# Tuning a helical minibinder against an ASCH domain

The target was an ASCH domain-containing protein from Bacillota, possibly a single domain of a larger protein.

Target sequence: MINVAEIITDPDFCQPYILYRKTTVFVGGRPKSSEKAIPRNGVIVAANTKDLLQVPEGDRAKGIIAVYDTEPLLVTNEAGISDEIEWREERYRLFQIWPYKDYGYYKALGERMVGD

Its binding site combined hydrophobic side chains (I2, V4, I7, F13, V43, V45), tyrosines (Y68, Y103, Y105), acidic residues (D10, D12, D51) and basic ones (R88, K107). The starting design was an 83-residue minibinder that approached this surface with helices 1 and 4.

Starting binder: SKERLIRLVRRDMRYLNAVQSGDEALTAEARRALASLSLDDLSEVEREAIRMTDRGLRGSPEERERIRGEFMEHAIASLVAMQ

This is the structural model for those sequences.
Amino acid sequence: MINVAEIITDPDFCQPYILYRKTTVFVGGRPKSSEKAIPRNGVIVAANTKDLLQVPEGDRAKGIIAVYDTEPLLVTNEAGISDEIEWREERYRLFQIWPYKDYGYYKALGERMVGD
Amino acid sequence: SKERLIRLVRRDMRYLNAVQSGDEALTAEARRALASLSLDDLSEVEREAIRMTDRGLRGSPEERERIRGEFMEHAIASLVAMQ
Repeated sequence: MINVAEIITDPDFCQPYILYRKTTVFVGGRPKSSEKAIPRNGVIVAANTKDLLQVPEGDRAKGIIAVYDTEPLLVTNEAGISDEIEWREERYRLFQIWPYKDYGYYKALGERMVGD
Repeated sequence: SKERLIRLVRRDMRYLNAVQSGDEALTAEARRALASLSLDDLSEVEREAIRMTDRGLRGSPEERERIRGEFMEHAIASLVAMQ
């Protein structure tokens, strides 16, 4: 059986990027955000037309990317802990994840954080 | 077959990357490979992938970036469908 992960890890497809894993810690009973920079290899492309249909029209102007990685990508709606990534000197916040674990990968959509 | 599709998409992504990066030797190879290719023995999935590559080789840098995304989605969807 040929696993889709073979494509995602192929050097002609994947590229290095930085994943910022966000955490909330409590200092003196107050929540504080922190992040850990994690070097990753994955496929990063501009979001295609189908991906953009899942994004509210007003958010599409921000710049949307799709990310494919063999390791988990995280989006949460509590404590505001979504992964962020750096790609081509821009920071993107992930807002949607598909955990295609049976196929050996995770897909995410990220929105550019600047100017909003 | 899955194996043939995988070899095709690996080759063609390399071609798209070569054109984008200005690799003249590999770009020339890519253009020759597509110009000489017979589509008769290929599946429709493979033909569609080749059509995307051809558009990318002929298109602008901006169009090539968009096509890389479409190509990736097509490759993944096709491999999943072959499960």

All structures and binding effects here were computed, not measured. Each variant was made from, and compared with, the best design so far.

## 1. I6F

Editing the binder by I6F was predicted to strengthen binding. In helix 1, isoleucine had touched only target I2, while phenylalanine also reached target I7, probably covering more hydrophobic surface. Binder R10 also gained a salt bridge to target D12. The replacement was kept.

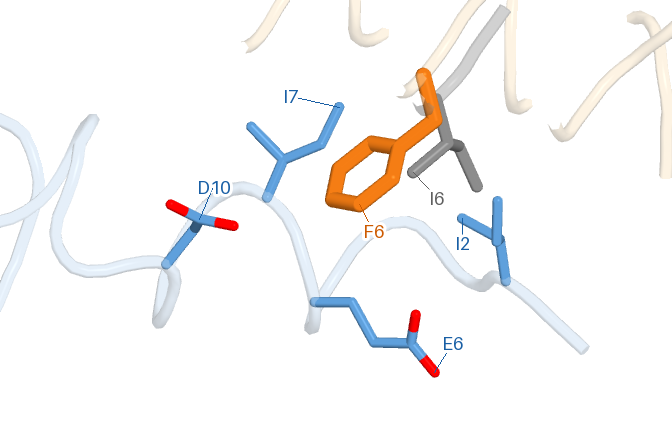
I6F near target I2 and I7, with the old side chain gray, the new one orange and target residues blue. Each close-up shows one of several predicted models, with close polar atoms joined by dashes; the text follows the consensus of the predictions, so the two can differ.

## 2. E3L + F6V + V9R + E65I

Honestly, E3L + F6V + V9R + E65I looked like a big step backward in the predictions. The binder could no longer be placed reliably. The replacements shrank the ring beside target I2 and I7, put a charge where valine had met target F13, and removed the acid paired with target R88. Any of these might have contributed.

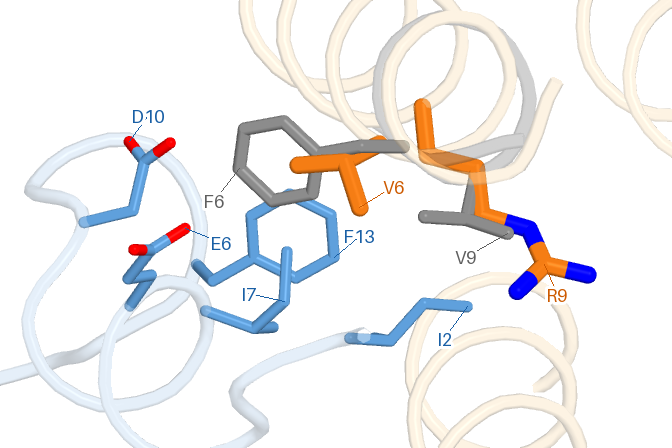
F6V and V9R near target I2, I7 and F13.

## 3. I76W

Following I76W, the target was expected to be bound far worse. The helix 4 isoleucine had nestled against target V4, Y68 and Y105, whereas tryptophan left no trustworthy model of the complex. Its double ring was probably too bulky for that space.

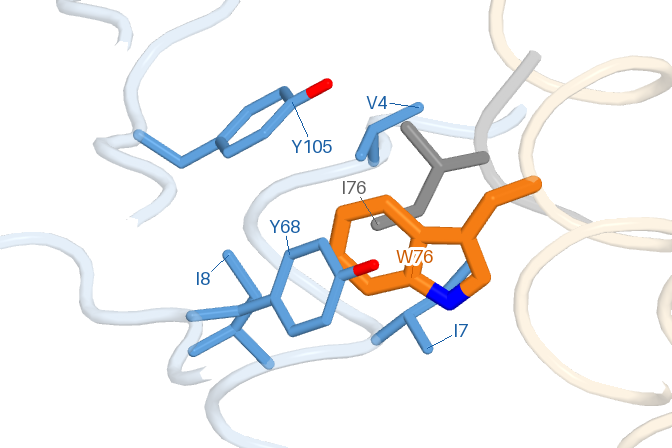
I76W among target V4, Y68 and Y105.

## 4. D40E

Our calculations indicated that D40E was neutral toward complex formation. Neither acid at this binder loop position made lasting contact with the target, and D40 stayed.

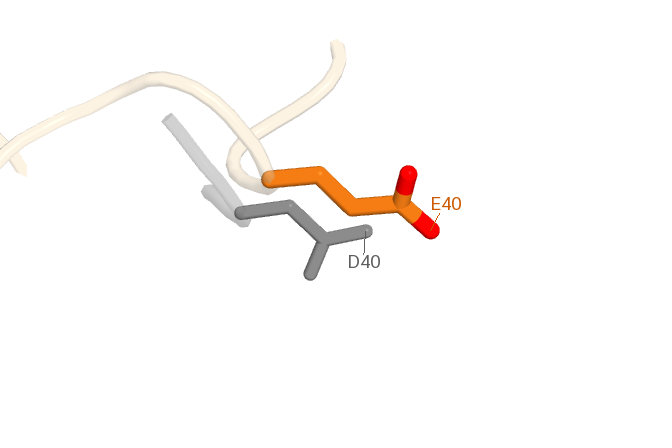
D40E, with no target residue close enough to draw.

## 5. K2E + E3R + R10K + R68S

With K2E + E3R + R10K + R68S, predicted affinity stayed about where it was. Binder positions 2 and 3 still touched target I2 despite reversing charge, and lysine preserved the salt bridges to target D10 and D12. Serine gave up contact with target V45 but removed a positive charge near target R88. Effects may have canceled, and none of the replacements was kept.

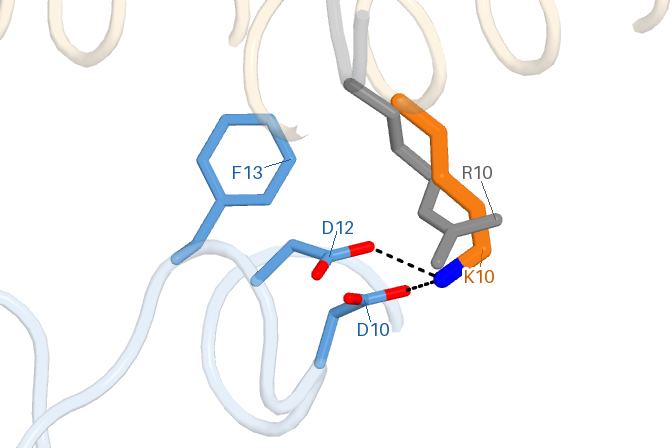
R10K beside target D10, D12 and F13.

## 6. K2R

K2R versus the best design so far, on predicted binding: advantage to the variant. The helix 1 lysine had hydrogen-bonded to the backbone of target I2, while arginine only grazed target I2, N3, V4 and E6. Binder F6 traded target I2 for E6. These contacts did not clearly explain the gain, but K2R was carried forward.

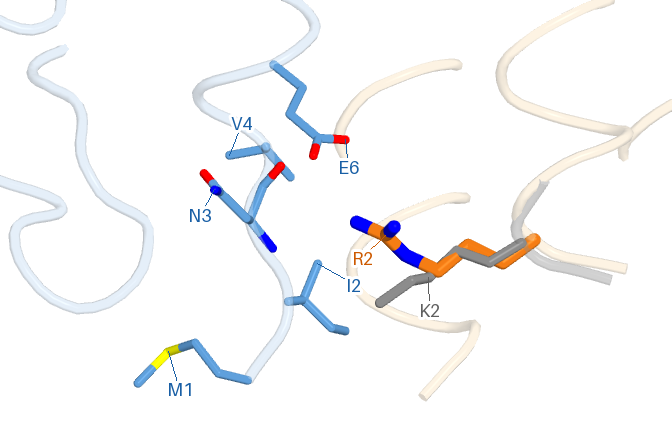
K2R near target I2, N3, V4 and E6.

## 7. L79P

The binder edited by L79P was predicted to hold the target much less strongly. Leucine's contact with target I7 vanished, as did the hydrogen bond from binder E73 to target Y68. Proline cannot donate a backbone hydrogen bond, so it may also have distorted helix 4.

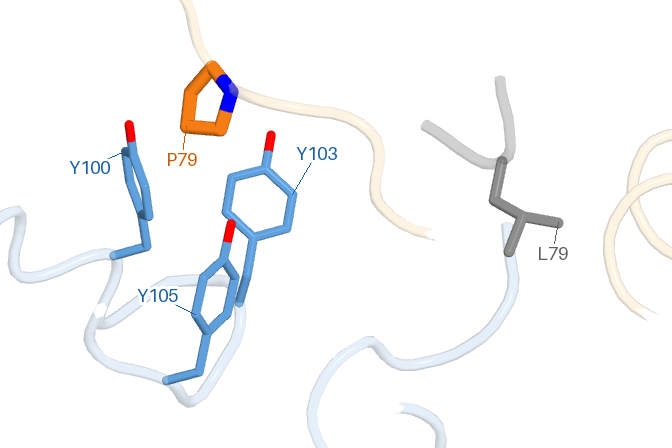
L79P near target Y100, Y103 and Y105, with the old binder laid onto the new pose.

## 8. V80A

V80A looked like a wash in the models. Alanine in helix 4 kept valine's contact with target Y103 but lost target I2. The binder shifted, bringing its M72 and E73 against target V45 while loosening its R10, which perhaps evened things out. Valine stayed.

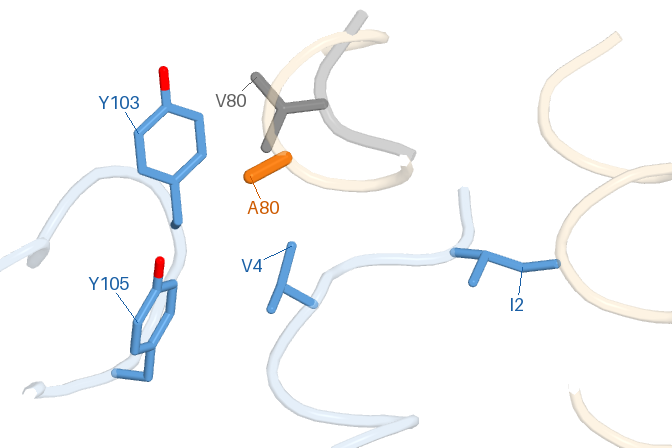
V80A near target I2, V4 and Y103.

## 9. R14W

After R14W, the target was predicted to be bound worse. Both helix 1 side chains lay against target D12, so the contacts alone did not explain the loss. A positive charge plausibly suited that acidic loop better than a large, neutral ring.

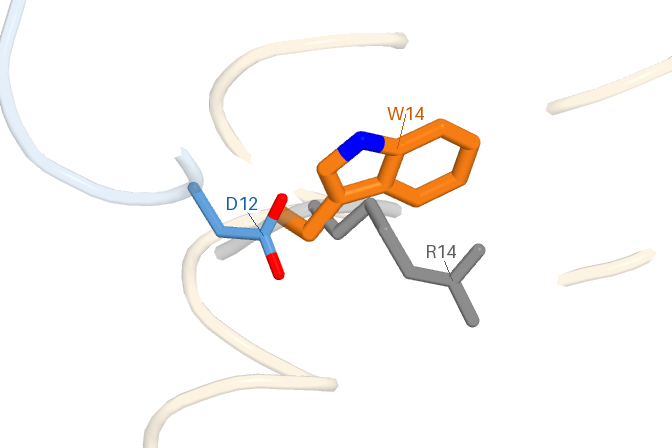
R14W beside target D12.

## 10. V9L

Our calculations indicated that V9L strongly favored complex formation. Yet leucine only brushed target F13, which valine had touched more firmly. The benefit may have come from a resettling around helix 1: binder F71 reached target F13, binder F6 reached target D10, and binder R14 formed a salt bridge with target D12. V9L was kept.

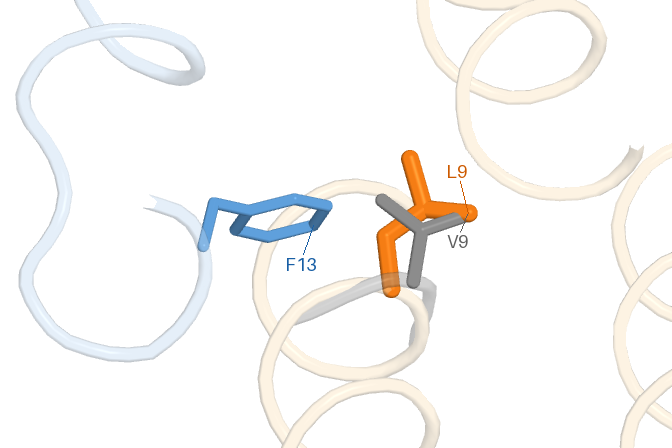
V9L beside target F13.

## 11. Q83N

With Q83N, computed affinity was essentially unchanged. The binder's last residue went from resting against target I2 to skimming target M1 and I2. This contact seemed to matter little, and glutamine remained.

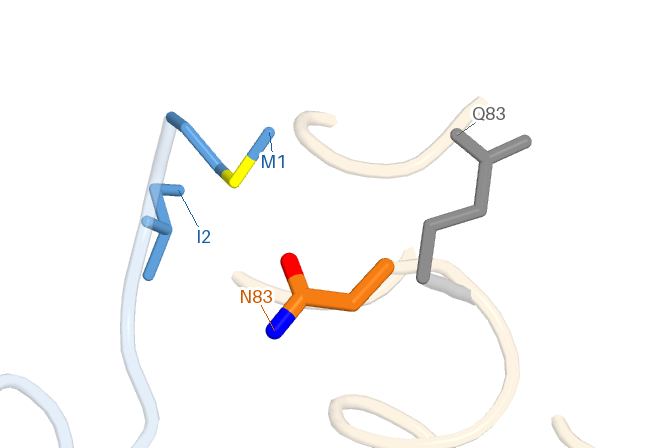
Q83N near target M1 and I2.

## 12. V19A + E70D + V80I + M82A

V19A + E70D + V80I + M82A versus the best design so far: the predicted advantage went to the variant. In helix 4, E70 had only skirted target N48 and T49, but the shorter aspartate hydrogen-bonded to the backbone and side chain of target T49. Isoleucine retained valine's contacts with target I2 and Y103, while binder positions 19 and 82 stayed off the interface. All four were kept, though none could be credited individually.

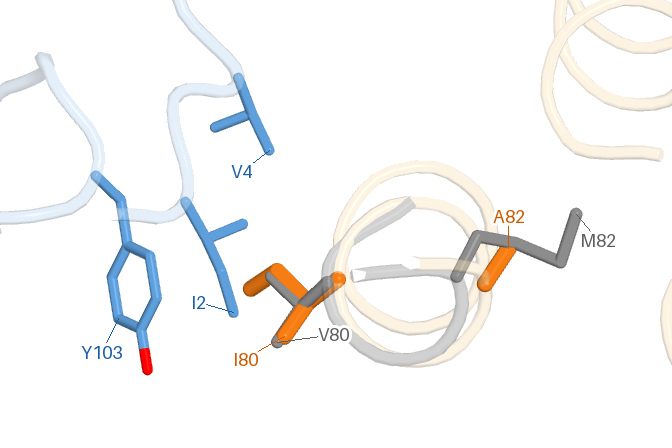
V80I and M82A, with target I2, V4 and Y103.

## 13. R68Q

Edited by R68Q, the binder was expected to bind about as strongly. The helix 4 arginine had touched target V45 and hydrogen-bonded to the backbone of target I44, while glutamine merely grazed V45. Relief from repulsion by target R88 may have offset those losses. Arginine stayed.

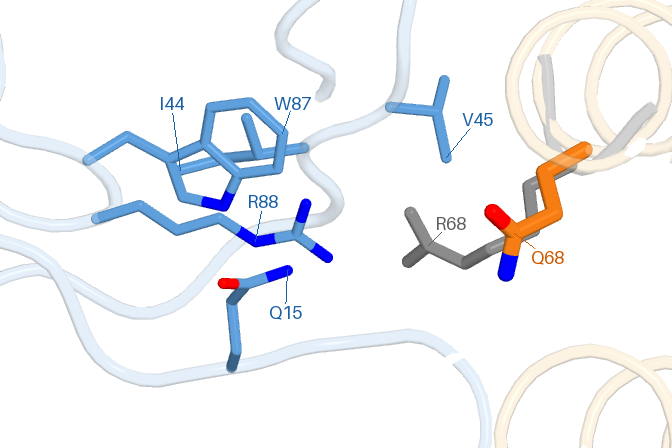
R68Q near target I44, V45 and R88.

## 14. A75D

Honestly, A75D looked like a draw in the calculations. Alanine in helix 4 had lightly touched target I7 and F13. Aspartate leaned against target I7, and binder F71 lost target F13. The contacts did not reveal why a charge was tolerated beside these hydrophobic residues, and it was not kept.

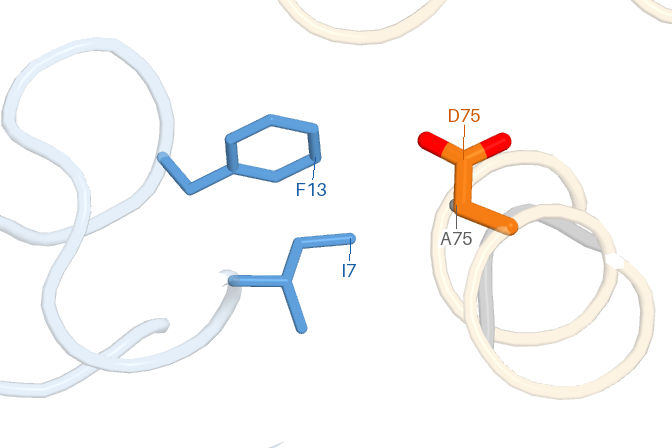
A75D near target I7 and F13.

## 15. M13W + L26I + R68Q + M72F

Following M13W + L26I + R68Q + M72F, the target was predicted to be bound about as well as before. Both new rings kept the methionines' hydrophobic contacts. Tryptophan added target V45 and a hydrogen bond to the backbone of target D12, while phenylalanine added target I7. However, binder N17 lost its bond to that backbone, and binder F71 lost target F13. Glutamine again weakened contact with target V45, and binder position 26 lay outside the interface. The set was dropped.

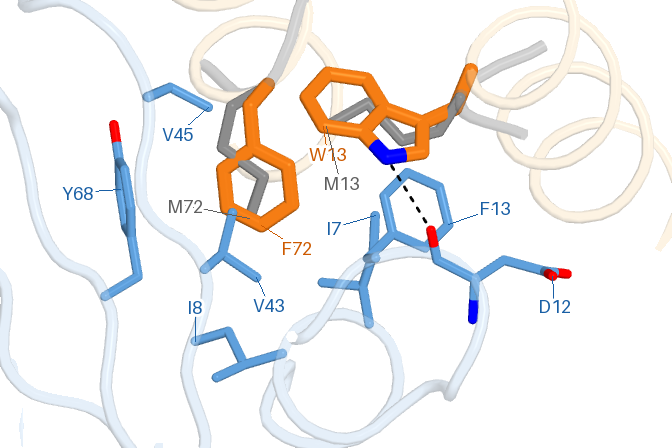
M72F and M13W near target I7, D12, F13, V43, V45 and Y68.

## 16. N17M + E65D + E73L + I80K

Our calculations indicated that N17M + E65D + E73L + I80K disfavored complex formation. Methionine lost the hydrogen bond to the backbone of target D12, and lysine lost target I2. Leucine touched target K50 but gave up glutamate's hydrogen bond to target Y68 and salt bridge to target K107. Aspartate still paired with target R88. The missing polar bonds were plausible causes, though none was tested alone.

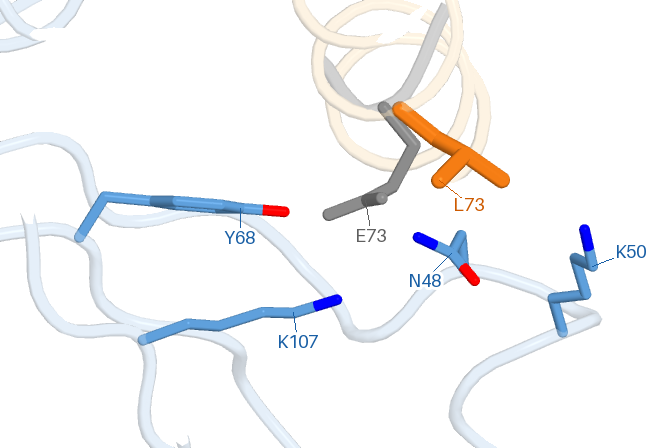
E73L near target N48, K50, Y68 and K107.

## 17. M72Q

With M72Q, predicted affinity fell sharply. The helix 4 methionine had sat among target F13, V43 and Y68. Glutamine touched target V43 and V45 and hydrogen-bonded to the backbone of target F13, but no longer lay against either aromatic residue. Since phenylalanine had been tolerated in variant 15, this pocket probably needed a hydrophobic occupant.

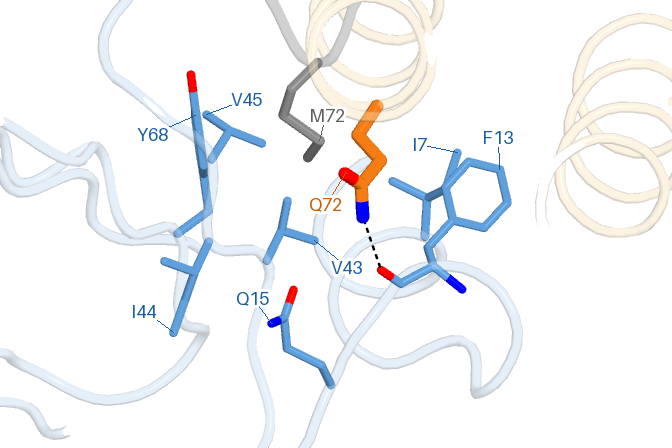
M72Q among target F13, V43, V45 and Y68.

## 18. L9H + M13L + R68E + E73G

L9H + M13L + R68E + E73G versus the best design so far: the variant trailed by a wide predicted margin. Binder positions 9 and 13 kept similar contacts with target F13, while the new glutamate lost the backbone bond to target I44. Glycine erased the bonds to target Y68 and K107 and may have loosened helix 4. That made it a suspect, but the blame could not be apportioned.

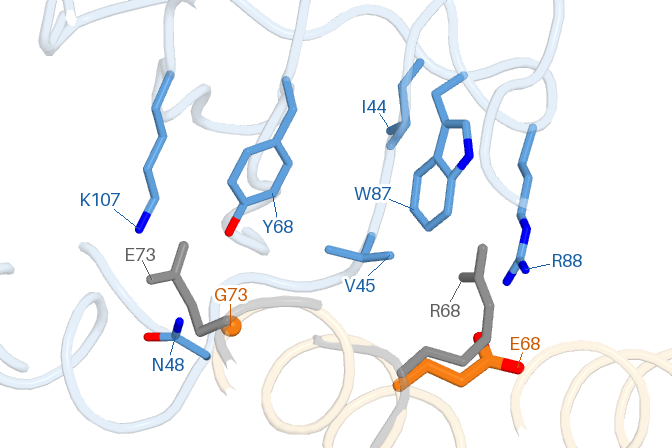
R68E and E73G near target I44, V45, Y68, R88 and K107.

## 19. E65D

Editing the binder by E65D alone left predicted binding about as strong. The shorter acid in helix 4 preserved the salt bridge to target R88, suggesting that it had not caused the loss in variant 16. Glutamate stayed.

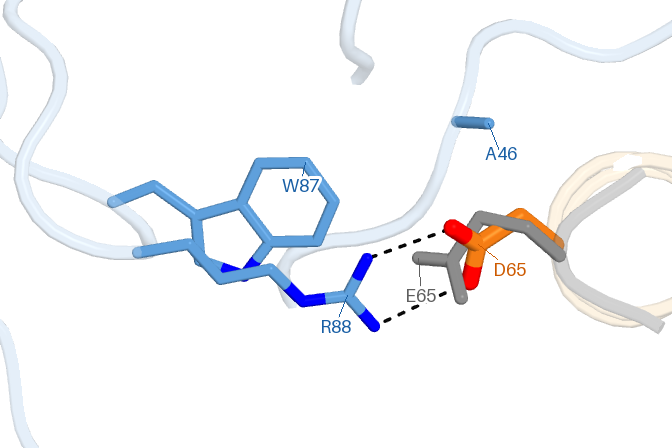
E65D near target W87 and R88.

## What this target wants from a binder

The best design overall was variant 12, carrying K2R + I6F + V9L + V19A + E70D + V80I + M82A. It was predicted to bind far better than the start, with a confidently modelled interface.

Final binder: SRERLFRLLRRDMRYLNAAQSGDEALTAEARRALASLSLDDLSEVEREAIRMTDRGLRGSPEERERIRGDFMEHAIASLIAAQ

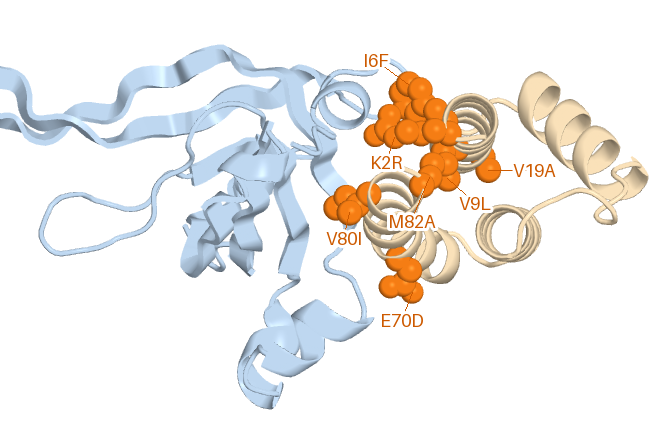
The final complex, with the target pale blue, the binder pale orange and side chains that differ from the start as orange spheres.

The predictions favored a hydrophobic center of the right size. On helix 4, that meant binder M72 against target F13, V43 and Y68, I76 against target Y68 and Y105, and L79 against target I7. On helix 1, they favored phenylalanine at binder position 6, beside target I7, and leucine at 9, near target F13. Arginine was preferred at binder position 2, for unclear reasons.

Around that center, the favored design paired binder R10 and R14 with the target's acidic D10/D12 loop, and binder N17 with that loop's backbone. It placed acids at binder position 65 for target R88, at 70 for target T49, and at 73 for target Y68 and K107. Support for N17, D70 and E73 came only from combined replacements. Binder positions 40, 68, 75, 80 and 83 tolerated the single replacements tried.

The predictions argued against tryptophan at binder positions 14 and 76, a polar side chain such as glutamine at 72, proline at 79 and, more tentatively, removing the acid at 73.